# Substitutions in a minibinder against ribosomal RNA large subunit methyltransferase H

The target is ribosomal RNA large subunit methyltransferase H from Flavobacteriales, possibly a single domain of it.

Target sequence: MNINLIVIGKTDQAAIKTLIADYKKRINHFAKFSILEIPDVRVSKKTSTKEQKRLEAEELEKYIDKSHITILLDEKGKEYTSQQFAQLLQKQMNTGIKTLNFIIGGPFGFDQRFYDAKYPQLAFSKMTFSHQMIRIFVTEQIYRGFTILNNLPYHHN

Starting binder: SEREFRLALFEIGLALLEEEKREYLSEEFLEFVERFLRRYADGIAEEYGLSEERARRIFEEVREEIRRRVRRR

Computed backbone of the complex, before any changes:
Amino acid sequence: MNINLIVIGKTDQAAIKTLIADYKKRINHFAKFSILEIPDVRVSKKTSTKEQKRLEAEELEKYIDKSHITILLDEKGKEYTSQQFAQLLQKQMNTGIKTLNFIIGGPFGFDQRFYDAKYPQLAFSKMTFSHQMIRIFVTEQIYRGFTILNNLPYHHN
Amino acid sequence: SEREFRLALFEIGLALLEEEKREYLSEEFLEFVERFLRRYADGIAEEYGLSEERARRIFEEVREEIRRRVRRR
């Protein structure tokens, strides 16, 4: 299974880049994992939040296909424990679908078209994090999910 | 080496706290960052030639130093 983490904008904090690279290497032991950093959309001071979300949605849709499983990472989504998230990964792998996408929206969230498409929405924490920190936390949670599924000594109940 | 392991944990911990740039760092947020660092330390200890027990002791020393820095102005 190919797993993609799709984010808007570059990861530009050095320590976070290093952490993500470490966890990406570890995840790739279990599944092909990629982080897709799409370019920030061009906006001005006159660009509304609705218009920015629309432009971001147009870029994001270039990476999404109807044959994929796509999950929105949204703080308003369903909150999962690490055990529940591991079960979610296992269920997706059992479908035989080759591609699983996790998407982090822009600073204003997702355009309405993504909510209308009825993609599942998932949250790992109730806490609000910076866009950079969310990337590492999600990457770590994906790794932890695989360690649970493989009974490795990383996750402690 | 232990020195490199300690420095890596310390730099990562401070970078995570600085990324949030909060006037007040809640105990909940600090605990979350510390749990993340502990898991990371456990995951890389072998790469630095450290036993699990030794890596955890070094983590606790780093945790205390991070908390001392957070309490200072």

All structures and outcomes here are computed predictions, unverified by measurement.

## 1. Binder positions 16, 19 and 20

Owing to L16->M + E19->W + E20->F, the predicted complex weakens relative to the starting binder, which remains the reference, or best design so far. Aromatic rings replace acids in the first helix and the following loop. Neither binder has a reliable placement on the target, so contacts cannot explain the difference.

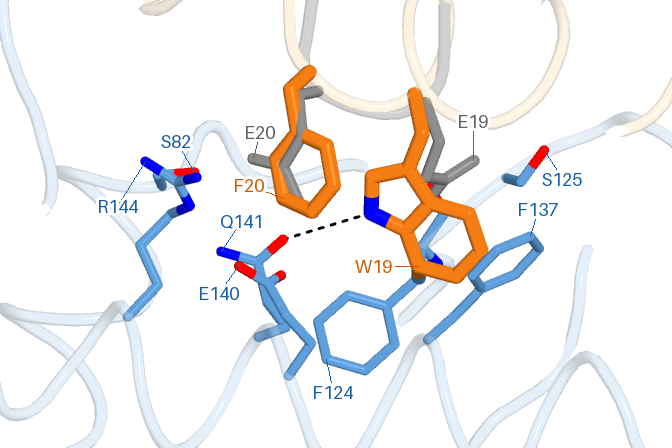
E19->W + E20->F near target F137, E140 and R144, with the old binder superposed on the new pose; old side chains are gray, new ones orange and target residues blue. These views use one predicted model apiece and draw its polar contacts as dashes; the discussion ignores those that don't recur across predictions.

## 2. Binder position 39

The model suggests that R39->D leaves affinity about where it was, and the reference stands. The substitution reverses a charge in the second helix, but with neither binder confidently docked, it says little about which charge belongs there.

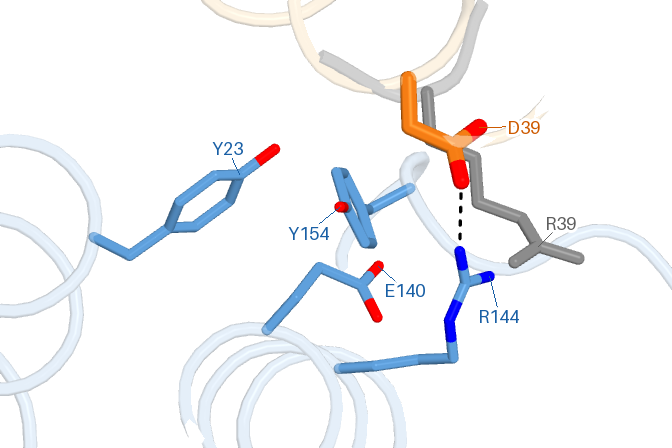
R39->D with target Y23, E140, R144 and Y154.

## 3. Binder positions 16, 32 and 47

The complex formed by the target and the binder bearing L16->V + F32->R + E47->F is predicted to be looser than with the reference. Position 16 shrinks, while the second helix trades a ring for a charge and a charge for a ring. The pose stays uncertain, the cause is unresolved, and the set is dropped.

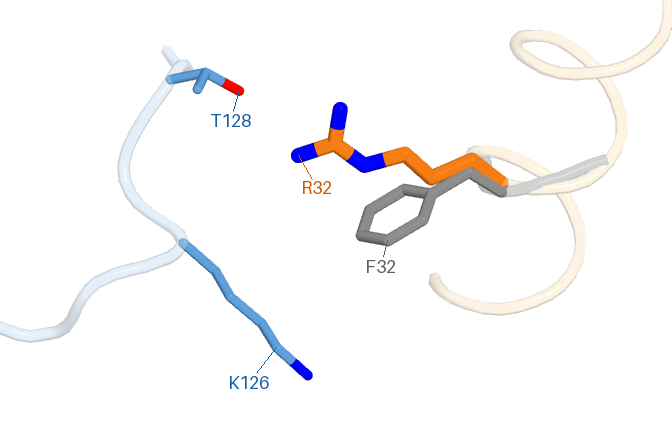
F32->R near target K126 and T128, with the old binder superposed on the new pose.

## 4. Binder position 19

With E19->R, the modelled complex weakens, and the starting binder is retained. A long, positive side chain replaces an acid in the first helix without settling the pose, leaving no contacts to interpret.

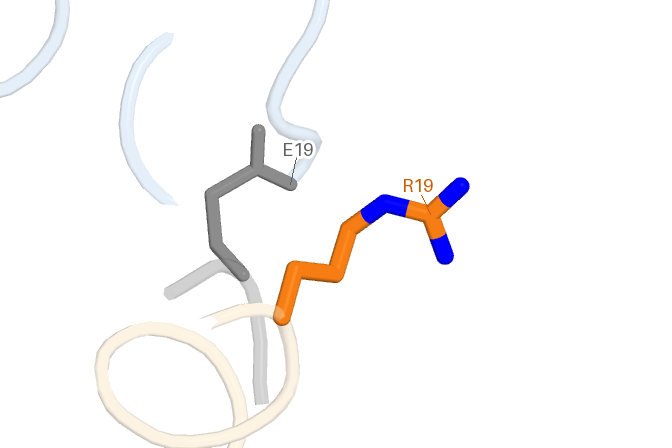
E19->R, with the old binder superposed on the new pose and no target residue close enough to draw.

## 5. Binder positions 19, 44 and 51

The model suggests that E19->Q + I44->F + S51->T raises affinity, and this variant becomes the reference. A defined pose appears. Binder Q19, a neutral amide, hydrogen-bonds to target S130 and lies against I16, Q132 and M133. In the second helix, binder F44 rests on target D22, Y23 and R26, while T51, in a binder loop, makes no lasting contact. Q19 and F44 are plausible contributors, but their shares cannot be separated.

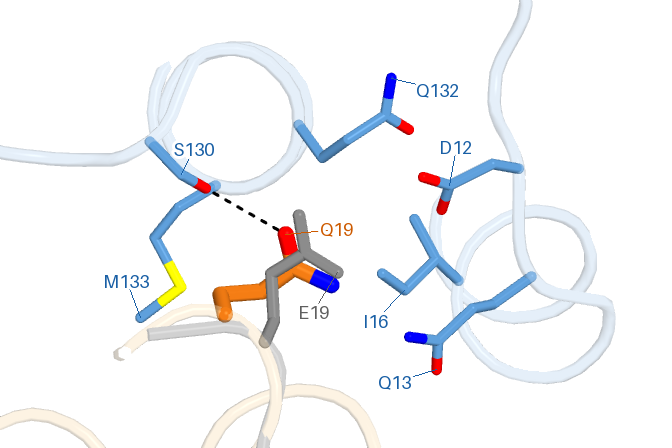
E19->Q with target Q13, I16, S130, Q132 and M133.

## 6. Binder position 28

The binder bearing E28->Y is expected to form a looser complex than the reference and is discarded. In the second helix, E28 lies against M127 in a target loop; with tyrosine, the pose becomes uncertain. A rigid ring may fit this spot less well than a flexible side chain.

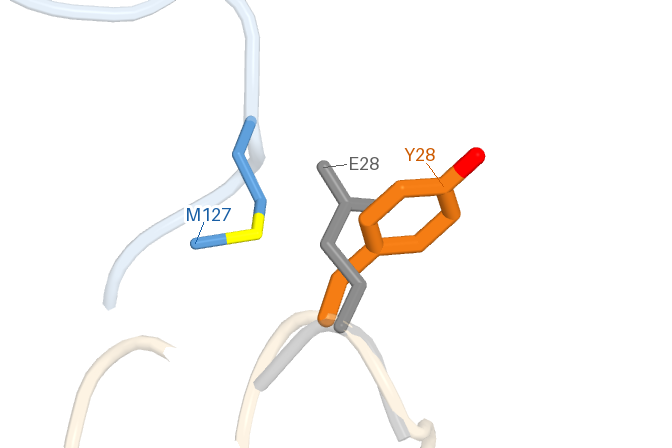
E28->Y beside target M127, with the variant superposed on the earlier design's pose.

## 7. Binder position 44

Owing to F44->L, the predicted complex weakens, so phenylalanine stays. Its ring covers target D22, Y23 and R26, whereas the leucine variant cannot be placed reliably. Hydrophobicity alone seems insufficient: a flat aromatic face probably suits the neighboring tyrosine and arginine better.

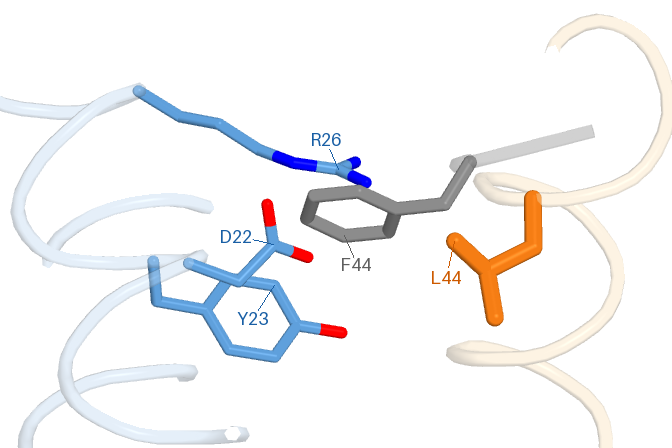
F44->L with target D22, Y23 and R26.

## 8. Binder positions 32, 40 and 47

The model suggests that F32->Y + Y40->L + E47->P lowers affinity sharply, and none is kept. In the reference, binder F32 sits against target F129, M133 and F137, binder Y40 touches target L19 and Y23 and hydrogen-bonds to D22, and binder E47 forms a salt bridge with target R26. The variant has no dependable pose. A hydroxyl added at a nonpolar patch, the missing polar partners or a proline in the helix could each be responsible.

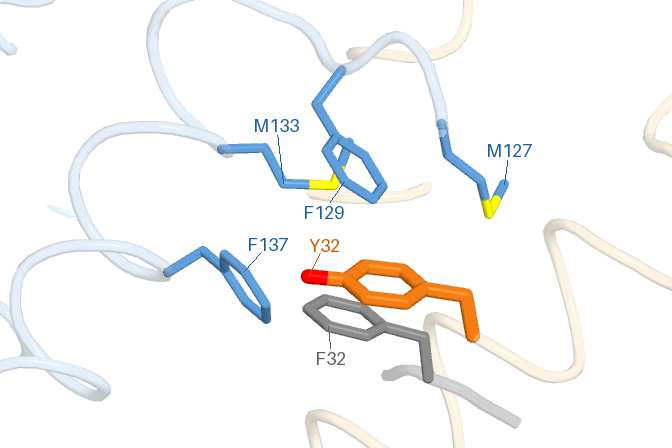
F32->Y with target M127, F129, M133 and F137.

## 9. Binder position 44

The complex with the binder bearing F44->P is predicted to be far looser, and the reference is unchanged. The defined pose disappears along with the ring that covers target D22, Y23 and R26. Proline also lacks the backbone NH used in helical hydrogen bonding, which may explain why it fares worse than leucine.

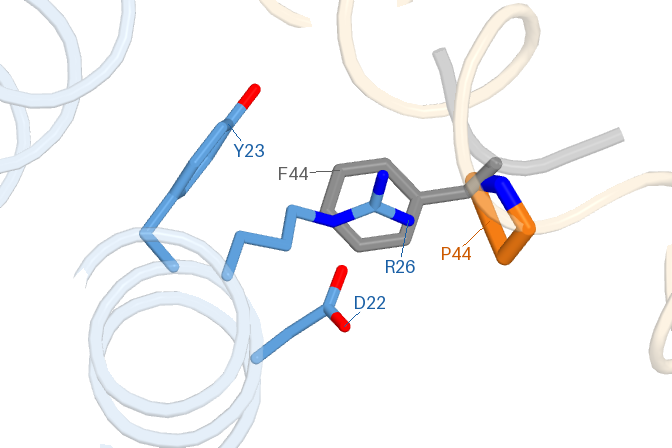
F44->P with target D22, Y23 and R26.

## 10. Binder position 43

With G43->Y, the modelled complex weakens, and glycine is retained. The backbone of binder G43 hydrogen-bonds to target R26, but the tyrosine variant has no secure placement. A bulky side chain probably obstructs this close approach of the second helix.

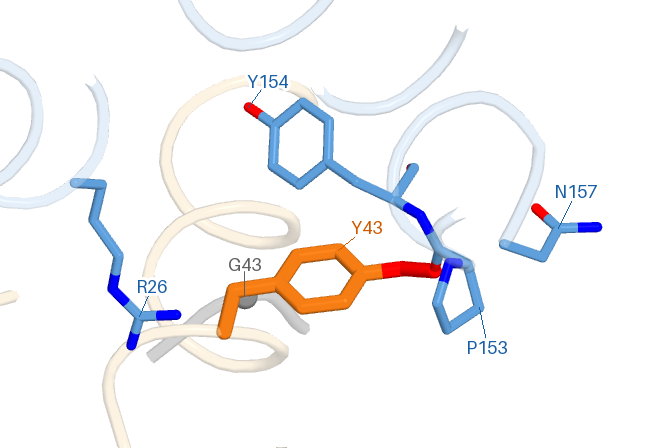
G43->Y with target R26, P153, Y154 and N157.

## 11. Binder position 19

The model suggests that Q19->H leaves affinity much lower than before, so glutamine stays. Binder Q19 fits among target I16, Q132 and M133 while hydrogen-bonding to S130; with histidine, the pose is lost. Histidine can also form hydrogen bonds, but its ring may lack the reach and flexibility this site requires.

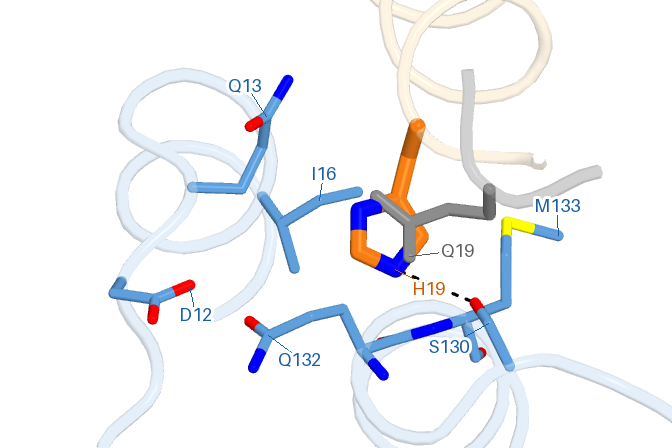
Q19->H with target Q13, I16, S130, Q132 and M133.

## 12. Binder positions 33, 39 and 40

The binder bearing V33->F + R39->L + Y40->H is expected to form a far looser complex and is set aside. Binder V33 has no stable target contact, but R39 pairs with target E140, despite the like charge of nearby R144, and Y40 bonds to target D22 while resting on L19 and Y23. The variant docks uncertainly. Losing these interactions is a plausible cause, although added bulk at position 33 may also matter.

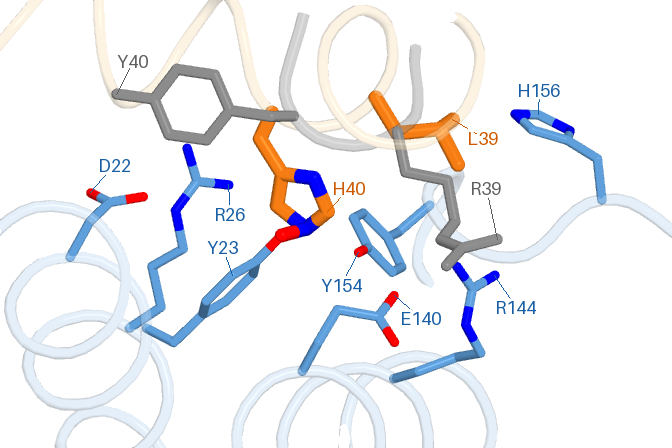
R39->L + Y40->H with target D22, Y23, E140 and R144.

## 13. Binder position 18

With E18->L, the predicted complex holds about as before, and the reference stands. Binder E18, in the first helix, hydrogen-bonds to Q13 in a target loop, which leucine only grazes. That bond appears to contribute little, perhaps because water competes for it.

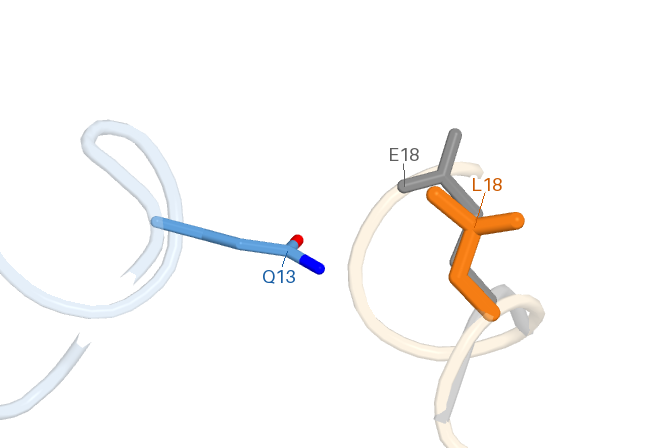
E18->L beside target Q13.

## 14. Binder position 8

The model suggests that A8->R raises affinity greatly, and the variant becomes the reference. Alanine makes no persistent contact, whereas arginine reaches from the first helix to hydrogen-bond with target T18 and form a salt bridge with D22. Its length and positive charge probably account for the gain. Elsewhere, binder E11 settles against target A15, and binder Q19 gains a hydrogen bond to target Q13 while losing its packing on Q132.

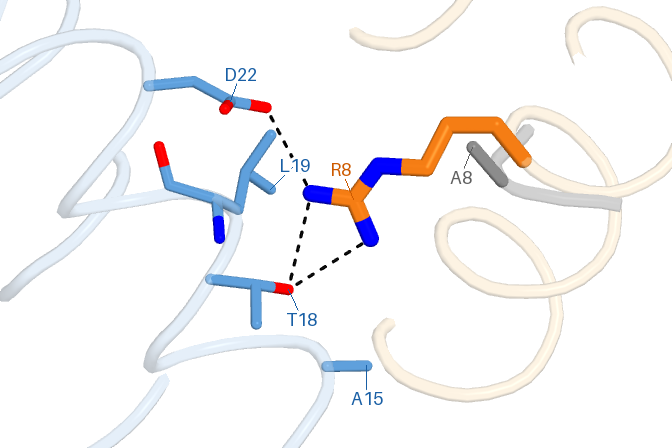
A8->R with target A15, T18, L19 and D22.

## 15. Binder positions 11, 28 and 36

The complex with the binder bearing E11->Q + E28->P + F36->L is predicted to be far looser, and the set is dropped. Binder Q11 and P28 only brush target A15 and M127, which the glutamates pack against. Binder L36 keeps target I136 and E140 but, unlike phenylalanine, misses L19 and Y23, so it no longer spans the two target helices. Binder R8 also loses its bond to target T18. The loss cannot be assigned to one substitution.

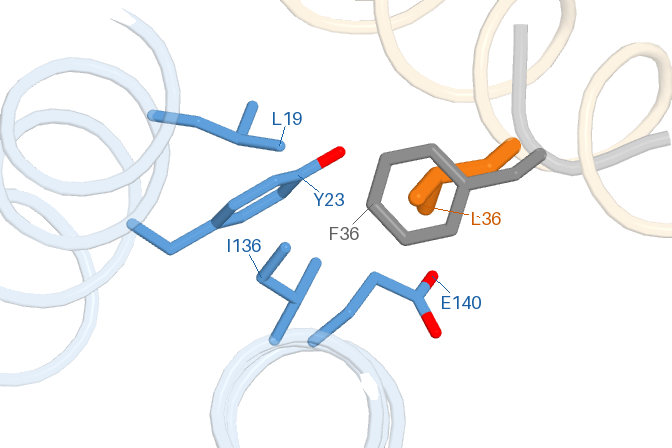
F36->L with target L19, Y23, I136 and E140.

## 16. Binder position 32

Owing to F32->I, the modelled complex strengthens, and this variant becomes the reference. Isoleucine keeps target M127, F129 and F137 but gives up M133. Meanwhile, binder F36 reaches target F137, and binder Q19 regains target Q132. The smaller, still nonpolar side chain may let its neighbors seat more closely.

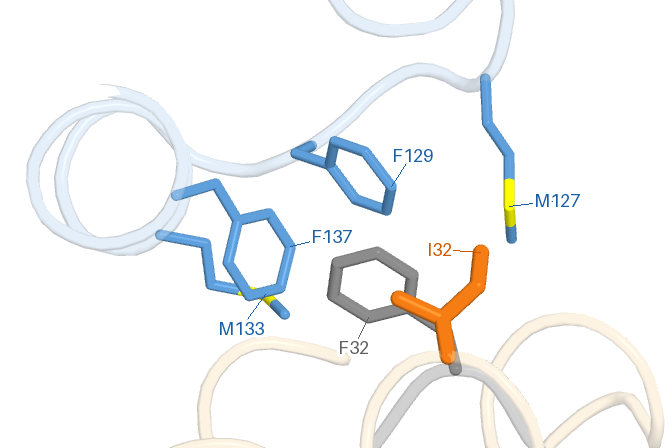
F32->I with target M127, F129, M133 and F137.

## 17. Binder positions 18, 19 and 44

The model suggests that E18->L + Q19->E + F44->Y lowers affinity sharply, and the reference is retained. Binder positions 18 and 19 both lose their hydrogen bonds to target Q13, although E19 keeps glutamine's other contacts. Binder Y44 preserves the ring's packing and adds hydrogen bonds to target R26 and the D22 backbone, so new bonds do not guarantee improvement. Because E18->L alone changed little earlier, suspicion falls on the other substitutions, perhaps the cost of partly burying a charge at position 19.

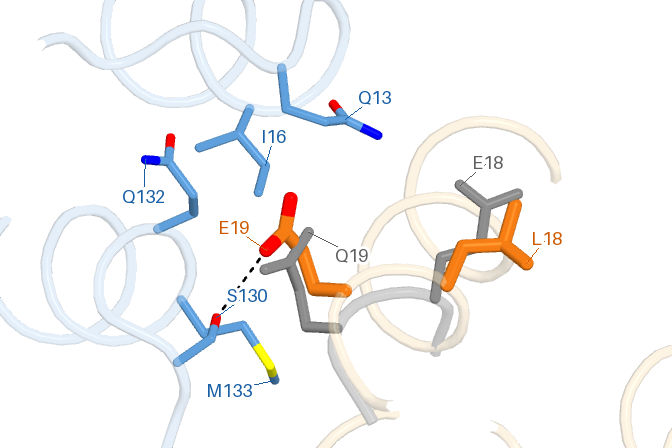
Q19->E + E18->L with target Q13, I16, S130, Q132 and M133.

## 18. Binder position 44

The binder bearing F44->I is expected to form a far looser complex, so phenylalanine stays. Isoleucine merely skims target R26 and loses D22 and Y23. Farther away, binder R8 and Q19 lose their bonds to target T18 and Q13, suggesting that the ring helps position the whole binder.

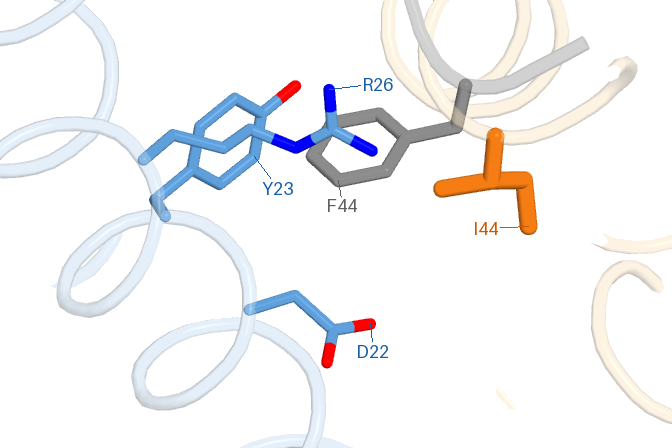
F44->I with target D22, Y23 and R26.

## What the target favors

The best design comes from step 16 and carries A8->R + E19->Q + F32->I + I44->F + S51->T. Its interface is confidently modelled, and its predicted binding is far stronger than that of the starting binder.

Final binder: SEREFRLRLFEIGLALLEQEKREYLSEEFLEIVERFLRRYADGFAEEYGLTEERARRIFEEVREEIRRRVRRR

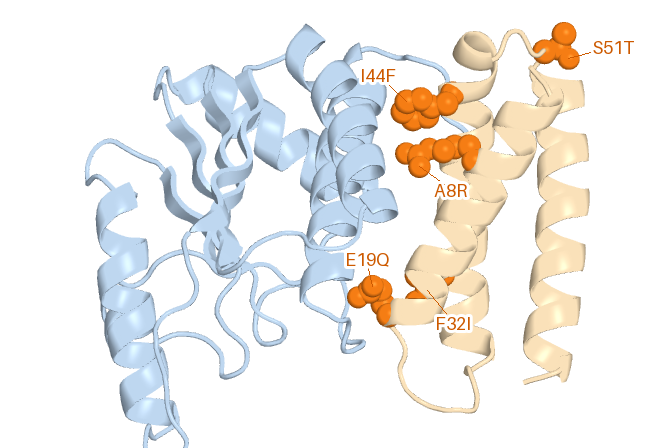
The final complex, with the target pale blue, the binder pale orange and side chains that differ from the start as orange spheres.

On the binder's first helix, the predictions favor a long, positive side chain at position 8, where arginine meets target T18 and D22, and a neutral amide at 19, where glutamine bonds to target Q13 and S130. Position 18 appears more tolerant.

On the second helix, they favor phenylalanine at 44 against target Y23 and R26, glycine at 43, and isoleucine over phenylalanine at 32, on the nonpolar patch of target M127, F129 and F137. Binder F36, R39, Y40 and E47 also carry the modelled interface, with rings at 36 and 40 covering target L19 and Y23, and charges at 39 and 47 near target E140 and R26. These were tested only in combination or without a reliable pose, so their individual importance is less certain.

The predictions disfavor aliphatic residues at binder position 44, bulky rings at 28 and 43, histidine or a charge at 19, and proline in the second helix.